The target is an NAD(P)-binding domain-containing protein.

Target sequence: MKIMIIGGTGRVGSDLVKQFRKNTDDEITIAARHPEEIKIVDTVEERPKIKTLKFSIVDMTVEQMADTMKGFDAIYFTAGSGGHNVVLVDSYGAIKTMQAAEEAGVKRYIMLSSAFALQPAQWEGKKHYAKLQDYQAAKFMADHWLIHDTDLNYTILQPGSLLETPGTGEVTFNDDQPGSNSINDVSQVLFDVLDNKHAFDKVIIMHSGDMSIETALNNLK

Starting minibinder: DFEDLTPEEQALIKEYLAKRNLDADDYNSESFKEDGYHYYFGESKDDDDLIIYFGFKDGILLILQYI

Modelled complex:
Amino acid sequence: MKIMIIGGTGRVGSDLVKQFRKNTDDEITIAARHPEEIKIVDTVEERPKIKTLKFSIVDMTVEQMADTMKGFDAIYFTAGSGGHNVVLVDSYGAIKTMQAAEEAGVKRYIMLSSAFALQPAQWEGKKHYAKLQDYQAAKFMADHWLIHDTDLNYTILQPGSLLETPGTGEVTFNDDQPGSNSINDVSQVLFDVLDNKHAFDKVIIMHSGDMSIETALNNLK
Amino acid sequence: DFEDLTPEEQALIKEYLAKRNLDADDYNSESFKEDGYHYYFGESKDDDDLIIYFGFKDGILLILQYI
Repeated sequence: MKIMIIGGTGRVGSDLVKQFRKNTDDEITIAARHPEEIKIVDTVEERPKIKTLKFSIVDMTVEQMADTMKGFDAIYFTAGSGGHNVVLVDSYGAIKTMQAAEEAGVKRYIMLSSAFALQPAQWEGKKHYAKLQDYQAAKFMADHWLIHDTDLNYTILQPGSLLETPGTGEVTFNDDQPGSNSINDVSQVLFDVLDNKHAFDKVIIMHSGDMSIETALNNLK
Repeated sequence: DFEDLTPEEQALIKEYLAKRNLDADDYNSESFKEDGYHYYFGESKDDDDLIIYFGFKDGILLILQYI
């Protein structure tokens, strides 16, 4: 498959790129503002090279984005602004990439979102969510648009807080509990959902748990 | 405030920021406890759009948001 990763230089996105490079022959394109700054070591001739592409979520039009997406099989959106530009990156920027995927004829679209982004009642009375409210609202709008205003074969992954600890390979999906995740477990779920039918047209809320990622994905309703 | 964190929590934040060439003294900060987490939120004194946001659970540092 030919796969574009928007945000492939971020914390989760870079680990997802490593998952693809180690575990599949899929062709990976990292879409980034400064592709010249990406260090790629391609020492395995039997595997497709990691490619880079100049891509600005803020500055490109939907038509310009769609032109770059033609011929791809799937789009990952793992980009985030770190809170600095949530409207133009995390919300409207994400929506532009969805519209561009539709215009380019790319059906598979995988979104990295945030726990309870579609349940704003879960934010109420929590100081933690008050500190993150702009980000949560941006992801709410992006997630809602993807579900209701596109024909994409989507998966929305909504992890809790991110840990730099080693991955456990064990999760809990779709309960109402707050939680956290290793970056590695989040990237592993993003990797595993690509061609898993159980994850098609699903919103997945995740935190660390005691169920294997494979079993948790196979149990999605 | 930063001073409301435990000495161990303070050390973890200082170490994390120092590795990134950042200084906790450059932020106006608060801390609070919620849902078994101890949170630390800072806004840059020079630009209040620049934030750092950390959490602690069972002595483990969570990174929620940073500049």

Nothing here was measured: all structures and effects on binding are computed predictions.

## Round 1: E34->V

With E34->V, in the binder's first strand, predicted binding is weaker. The glutamate lies against target K126 and K127 and hydrogen-bonds to the backbone of K127 and H128. Valine's side chain cannot make such bonds, a plausible cause, though the variant's placement is too uncertain to tell. E34 stays.

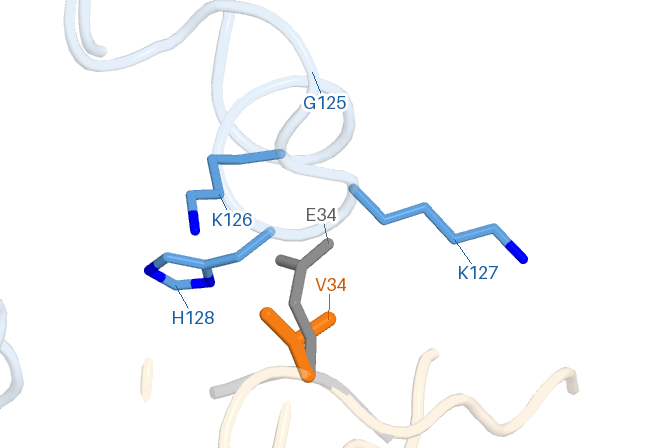
E34->V beside target K126, K127 and H128, with the old side chain gray, the new one orange and target residues blue. Here and below, any dashes link polar atoms that lie close in one sampled model; the text follows the consensus of the predictions, so the two can differ.

## Round 2: L50->D

L50->D, in the third strand, is predicted to be tolerated. Leucine rests against target H84, whereas aspartate only grazes it, and binder L64 picks up target H128. The leucine contact appears to matter little, but with no gain the edit is not kept.

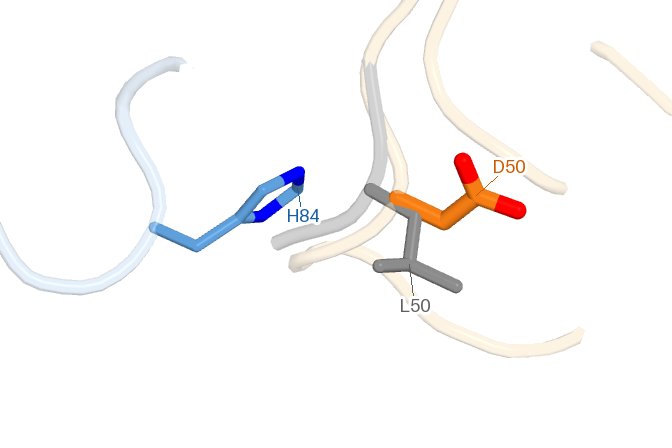
L50->D next to target H84.

## Round 3: I63->P

Computed binding holds level with I63->P, in the fourth strand. Isoleucine's contact with target E164 gives way to a faint touch on R11, suggesting that this side chain contributes little here. I63 is retained.

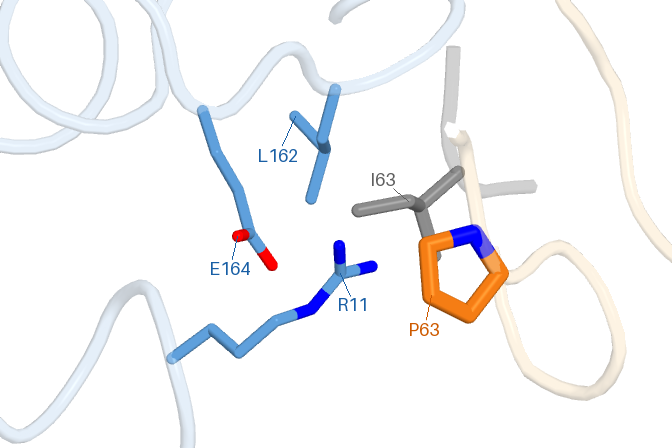
L162, E164 and R11 of the target around I63->P.

## Round 4: Y66->P

Y66->P, in the binder's C-terminal tail, is predicted to stabilize the complex. Tyrosine leans only on target R11. Proline hydrogen-bonds to R11 through its backbone and nestles against G82, G83, L132 and Y135, perhaps because its compact, rigid ring sets the tail in a better-fitting shape. Binder Y16 and R20 also reach target E164, and the hydrogen bond to the H128 side chain passes from binder Y53 to E34. This becomes the best design so far.

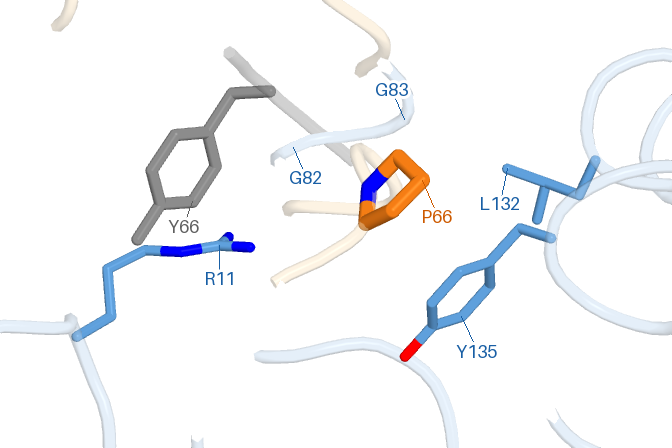
Y66->P among target R11, G82, G83, L132 and Y135.

## Round 5: E34->S

Computed binding goes down with E34->S. Serine still touches target K127 but loses K126 and the hydrogen bonds to K127 and H128. Neighboring binder residues E30 and F32 shed contacts too, although Y39 gains a bond to H128. Together with the valine result, this suggests the position needs glutamate's reach and charge, so E34 remains.

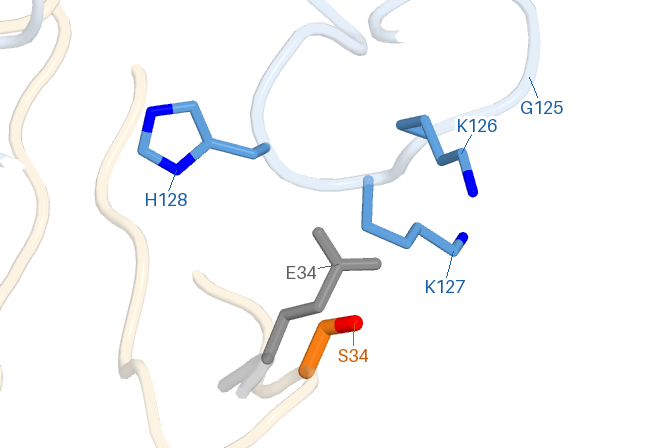
E34->S alongside target residues G125 to H128.

## Round 6: D35->Y

The D35->Y variant, altered in the loop after the first strand, is expected to be a much weaker binder. Aspartate forms a salt bridge with target K126, which a bulky, neutral tyrosine cannot replace. The variant cannot be placed reliably, leaving its contacts unknown, and it is dropped.

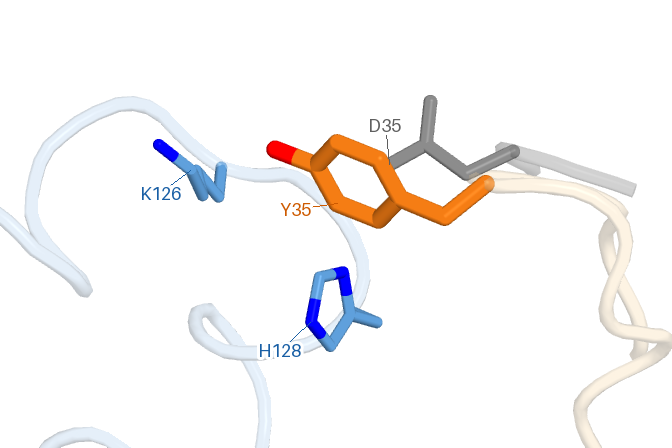
D35->Y near target K126 and H128.

## Round 7: F41->M

F41->M, in the second strand, is predicted to be damaging. Phenylalanine lies against target K131, and its flat ring may support the lysine's long carbon chain better than flexible methionine does. That remains a guess, since no dependable arrangement emerges for the variant. F41 stays.

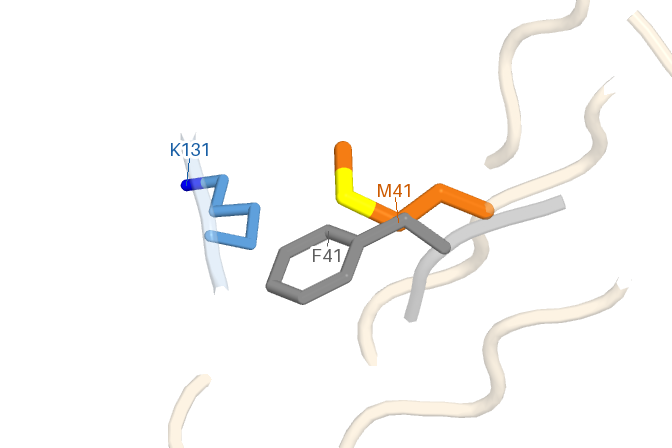
F41->M facing target K131.

## Round 8: L62->E

Predicted binding is stronger with L62->E, in the fourth strand. Leucine touches only target L163. Glutamate keeps that contact, extends to S161 and S180, and hydrogen-bonds to S161, so a polar tip seems to suit these serines. Although binder E30 loses its salt bridge to target K127, the edit joins P66 in the best design so far.

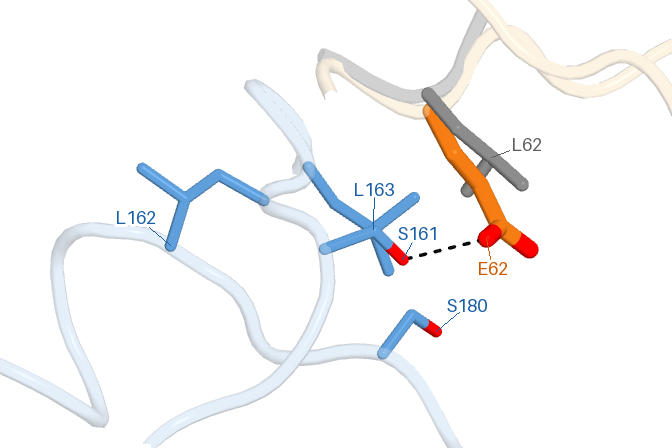
L62->E with target S161, L163 and S180.

## Round 9: E62->K

E62->K is predicted to destabilize the complex. Lysine still meets target S161, but without the hydrogen bond or the contacts with L163 and S180. Length and polarity alone seem insufficient; the site probably prefers a hydrogen-bond acceptor. E62 is kept.

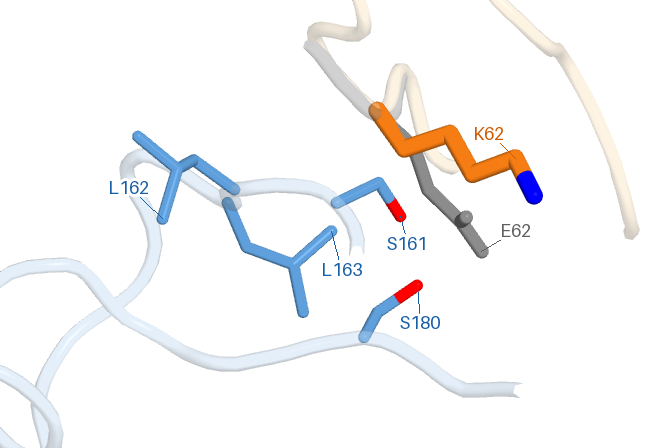
E62->K with target S161, L163 and S180.

## Round 10: Y53->V

With Y53->V, in the third strand, computed binding goes down. Tyrosine spans target H128, K131 and L132 and hydrogen-bonds to the H128 backbone, while the shorter valine reaches only L132. Binder P66 also loses its hold on target R11, G82 and G83. A few new contacts elsewhere apparently cannot make up for this, and Y53 stays.

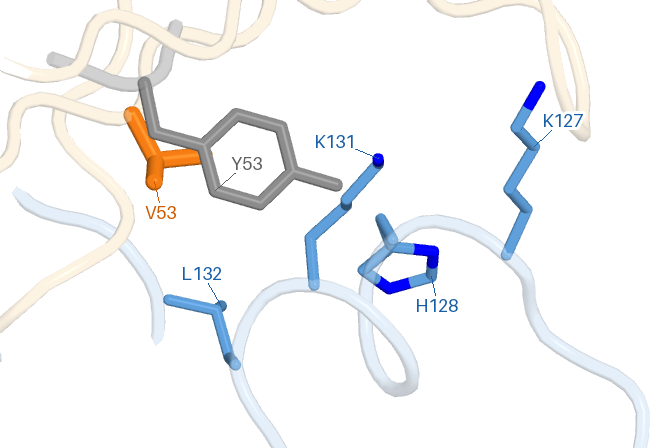
Y53->V against target H128, K131 and L132.

## Round 11: D35->P

D35->P is expected to give a weaker binder. The salt bridge to target K126 disappears, and proline finds no lasting contact. Binder E34 also loses its bonds to the backbone of target K127 and H128, possibly because proline reshapes the loop. Both replacements of D35 remove its charge, which argues for the aspartate, and it is retained.

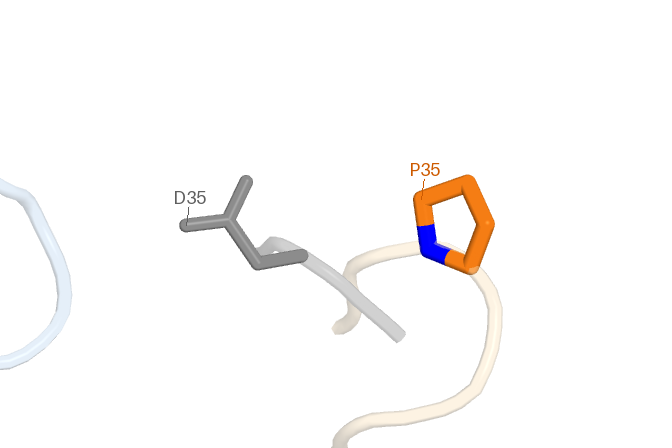
D35->P, with no target residue close enough to be drawn.

## Round 12: I67->Q

I67->Q, at the binder's last residue, is predicted to be advantageous. By now, isoleucine touches target L112 and forms backbone bonds with S81 and G82. Glutamine instead pairs its backbone with R11, lies against A79, G80 and Y135, and hydrogen-bonds to Y135 and the backbone of L112 and S113. Its amide likely satisfies polar groups that isoleucine cannot. Binder Y53 loses target H128 while F41 gains it, and Q67 enters the best design so far.

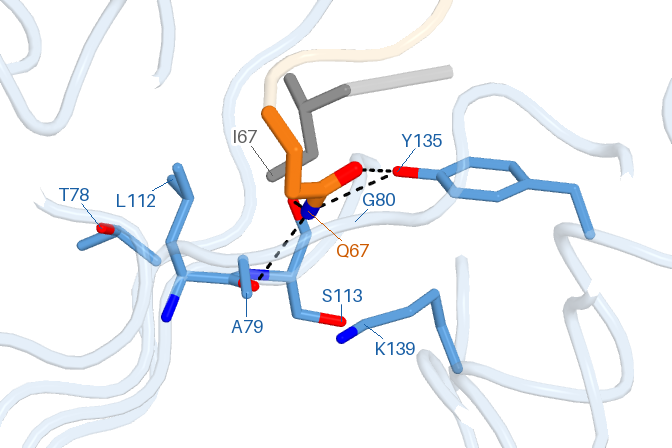
I67->Q among target A79, G80, L112, S113 and Y135.

## Round 13: E62->L

Predicted binding is much weaker after E62->L, which restores the starting residue. Leucine keeps target L163 but gives up the contact and hydrogen bond with S161. Several contacts that shifted in round 12 also revert. The result reinforces the case for an acceptor beside S161, and E62 stays.

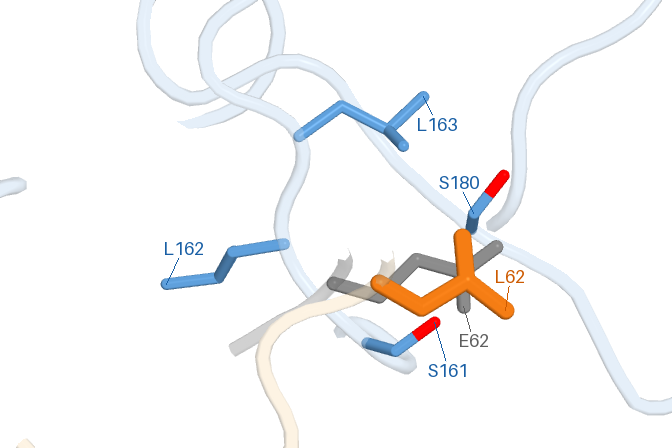
E62->L beside target S161 and L163.

## Round 14: P66->Y

P66->Y, another return to a starting residue, is predicted to destabilize the complex severely. Proline now sits against target S114, Y135, P159 and L162. Tyrosine keeps the first two and trades the others for G160 and S161. Meanwhile, binder Q65 loses target Y135, and Q67 loses its backbone bond to R11. Proline's value may therefore lie in positioning its neighbors, and it is kept.

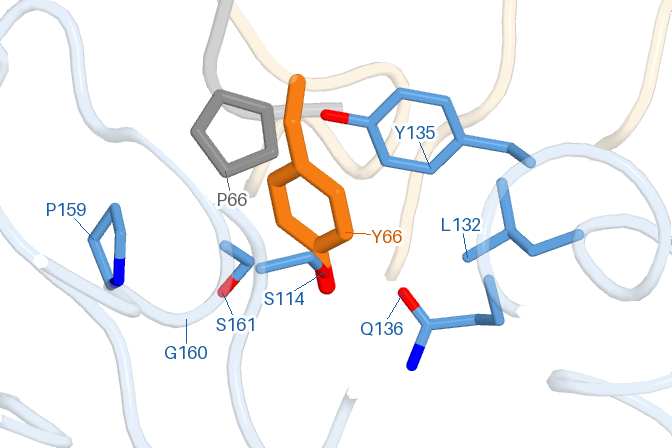
P66->Y near target S114, Y135, P159, G160 and S161.

## Round 15: L64->M

L64->M, at the start of the tail, leaves computed binding about the same. Leucine touches target L132, whereas methionine turns to H128 and S161. Binder Y53 gains bonds to H128 as E34 and F41 each lose an interaction with it. These exchanges seem to cancel, and L64 remains.

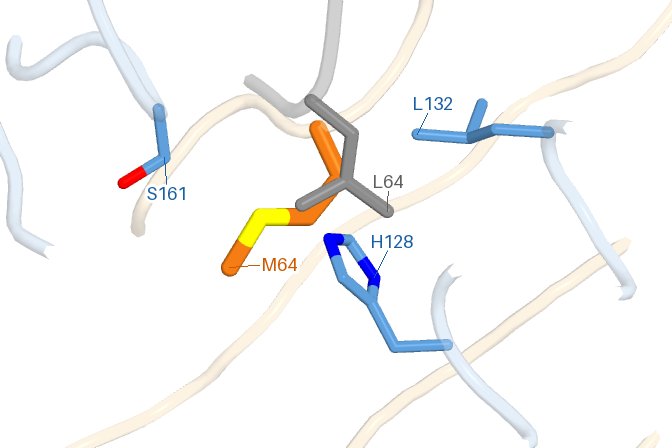
L64->M between target H128, L132 and S161.

## Round 16: F32->E

F32->E, in the first strand, is predicted to be damaging. The ring covers target K127, H128 and K131, while glutamate engages only K127, through a salt bridge. The binder shifts, bringing other residues onto H128 but costing E34 its bonds to the target backbone. Even among lysines, an added charge seems a poor substitute for this broad aromatic surface. F32 stays.

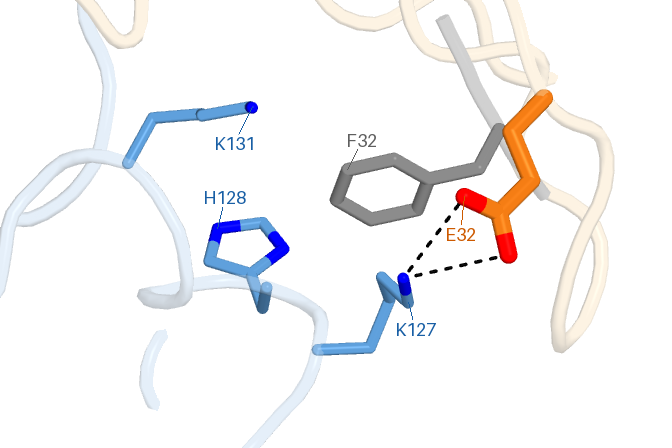
F32->E against target K127, H128 and K131.

## Round 17: Q65->F

Computed binding goes up with Q65->F, in the tail. Both residues bond to target R11 through the backbone and touch G82 and Y135, but phenylalanine adds G83 and L132. Its ring probably fills this largely nonpolar patch better. Binder Y53 regains target H128 as F41 loses it, and Q67 gains a backbone bond to V12 while losing one to S113. The edit is carried into the best design so far.

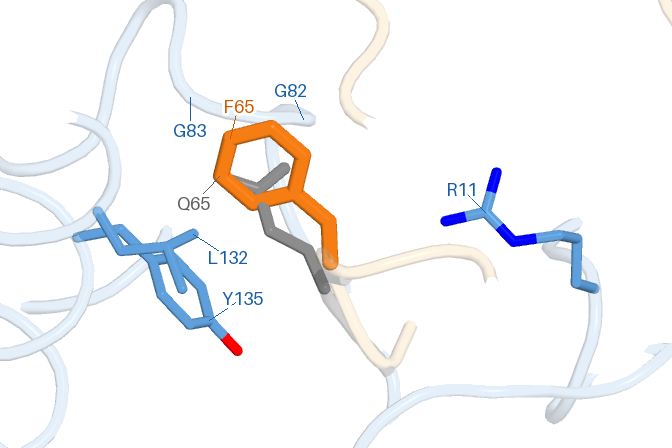
Q65->F among target R11, G82, G83, L132 and Y135.

## Round 18: I51->Q

I51->Q, in the third strand, is predicted to be tolerated. Isoleucine touches target G83 and H84, and glutamine keeps only G83, while contact with H128 passes from binder Y53 to F41. As in round 2, loosening a contact with H84 appears to cost little. The edit is not adopted.

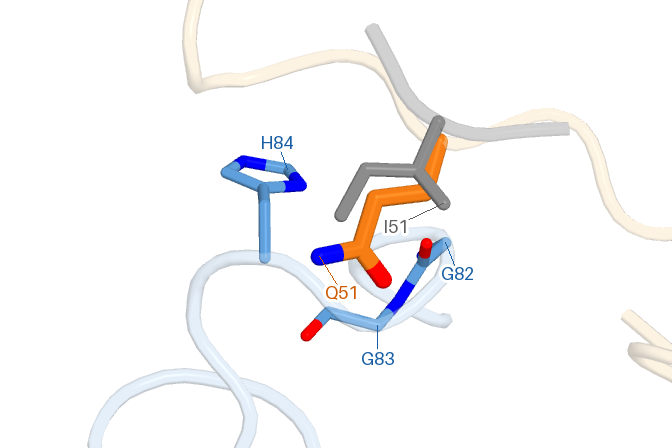
I51->Q beside target G82, G83 and H84.

## What the predictions favor

The best design overall comes from round 17 and carries L62->E + Q65->F + Y66->P + I67->Q. Its interface is modelled with confidence, and it is expected to bind far more strongly than the starting design.

Final sequence: DFEDLTPEEQALIKEYLAKRNLDADDYNSESFKEDGYHYYFGESKDDDDLIIYFGFKDGILEILFPQ

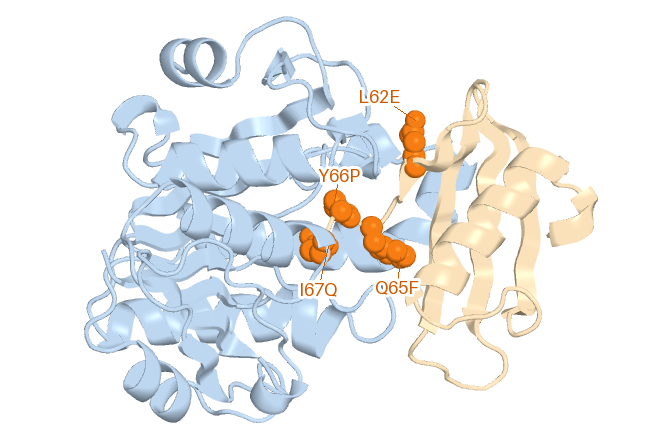
The final complex, with the target pale blue, the binder pale orange and side chains that differ from the start as orange spheres.

The predictions favor a binder that holds two regions. At target K126 to L132, they call for acidic side chains at binder 34 and 35, reaching the target backbone and K126, and aromatic rings at 32, 41 and 53, lying against K127, H128, K131 and L132.

In the other region, they favor glutamate at binder 62 to bond with target S161, an aromatic ring at 65 against G82, G83, L132 and Y135, proline at 66 to shape the tail, and an amide at 67 to bond with Y135 and the L112 backbone. Binder positions 50, 51, 63 and 64 each accept the one substitution tried, without predicted gain.

The edits to avoid, by these predictions, are removing the acids at 34 and 35, replacing the rings at 32, 41 and 53 with nonaromatic residues, putting leucine or lysine at 62, and returning a bulky tyrosine to 66.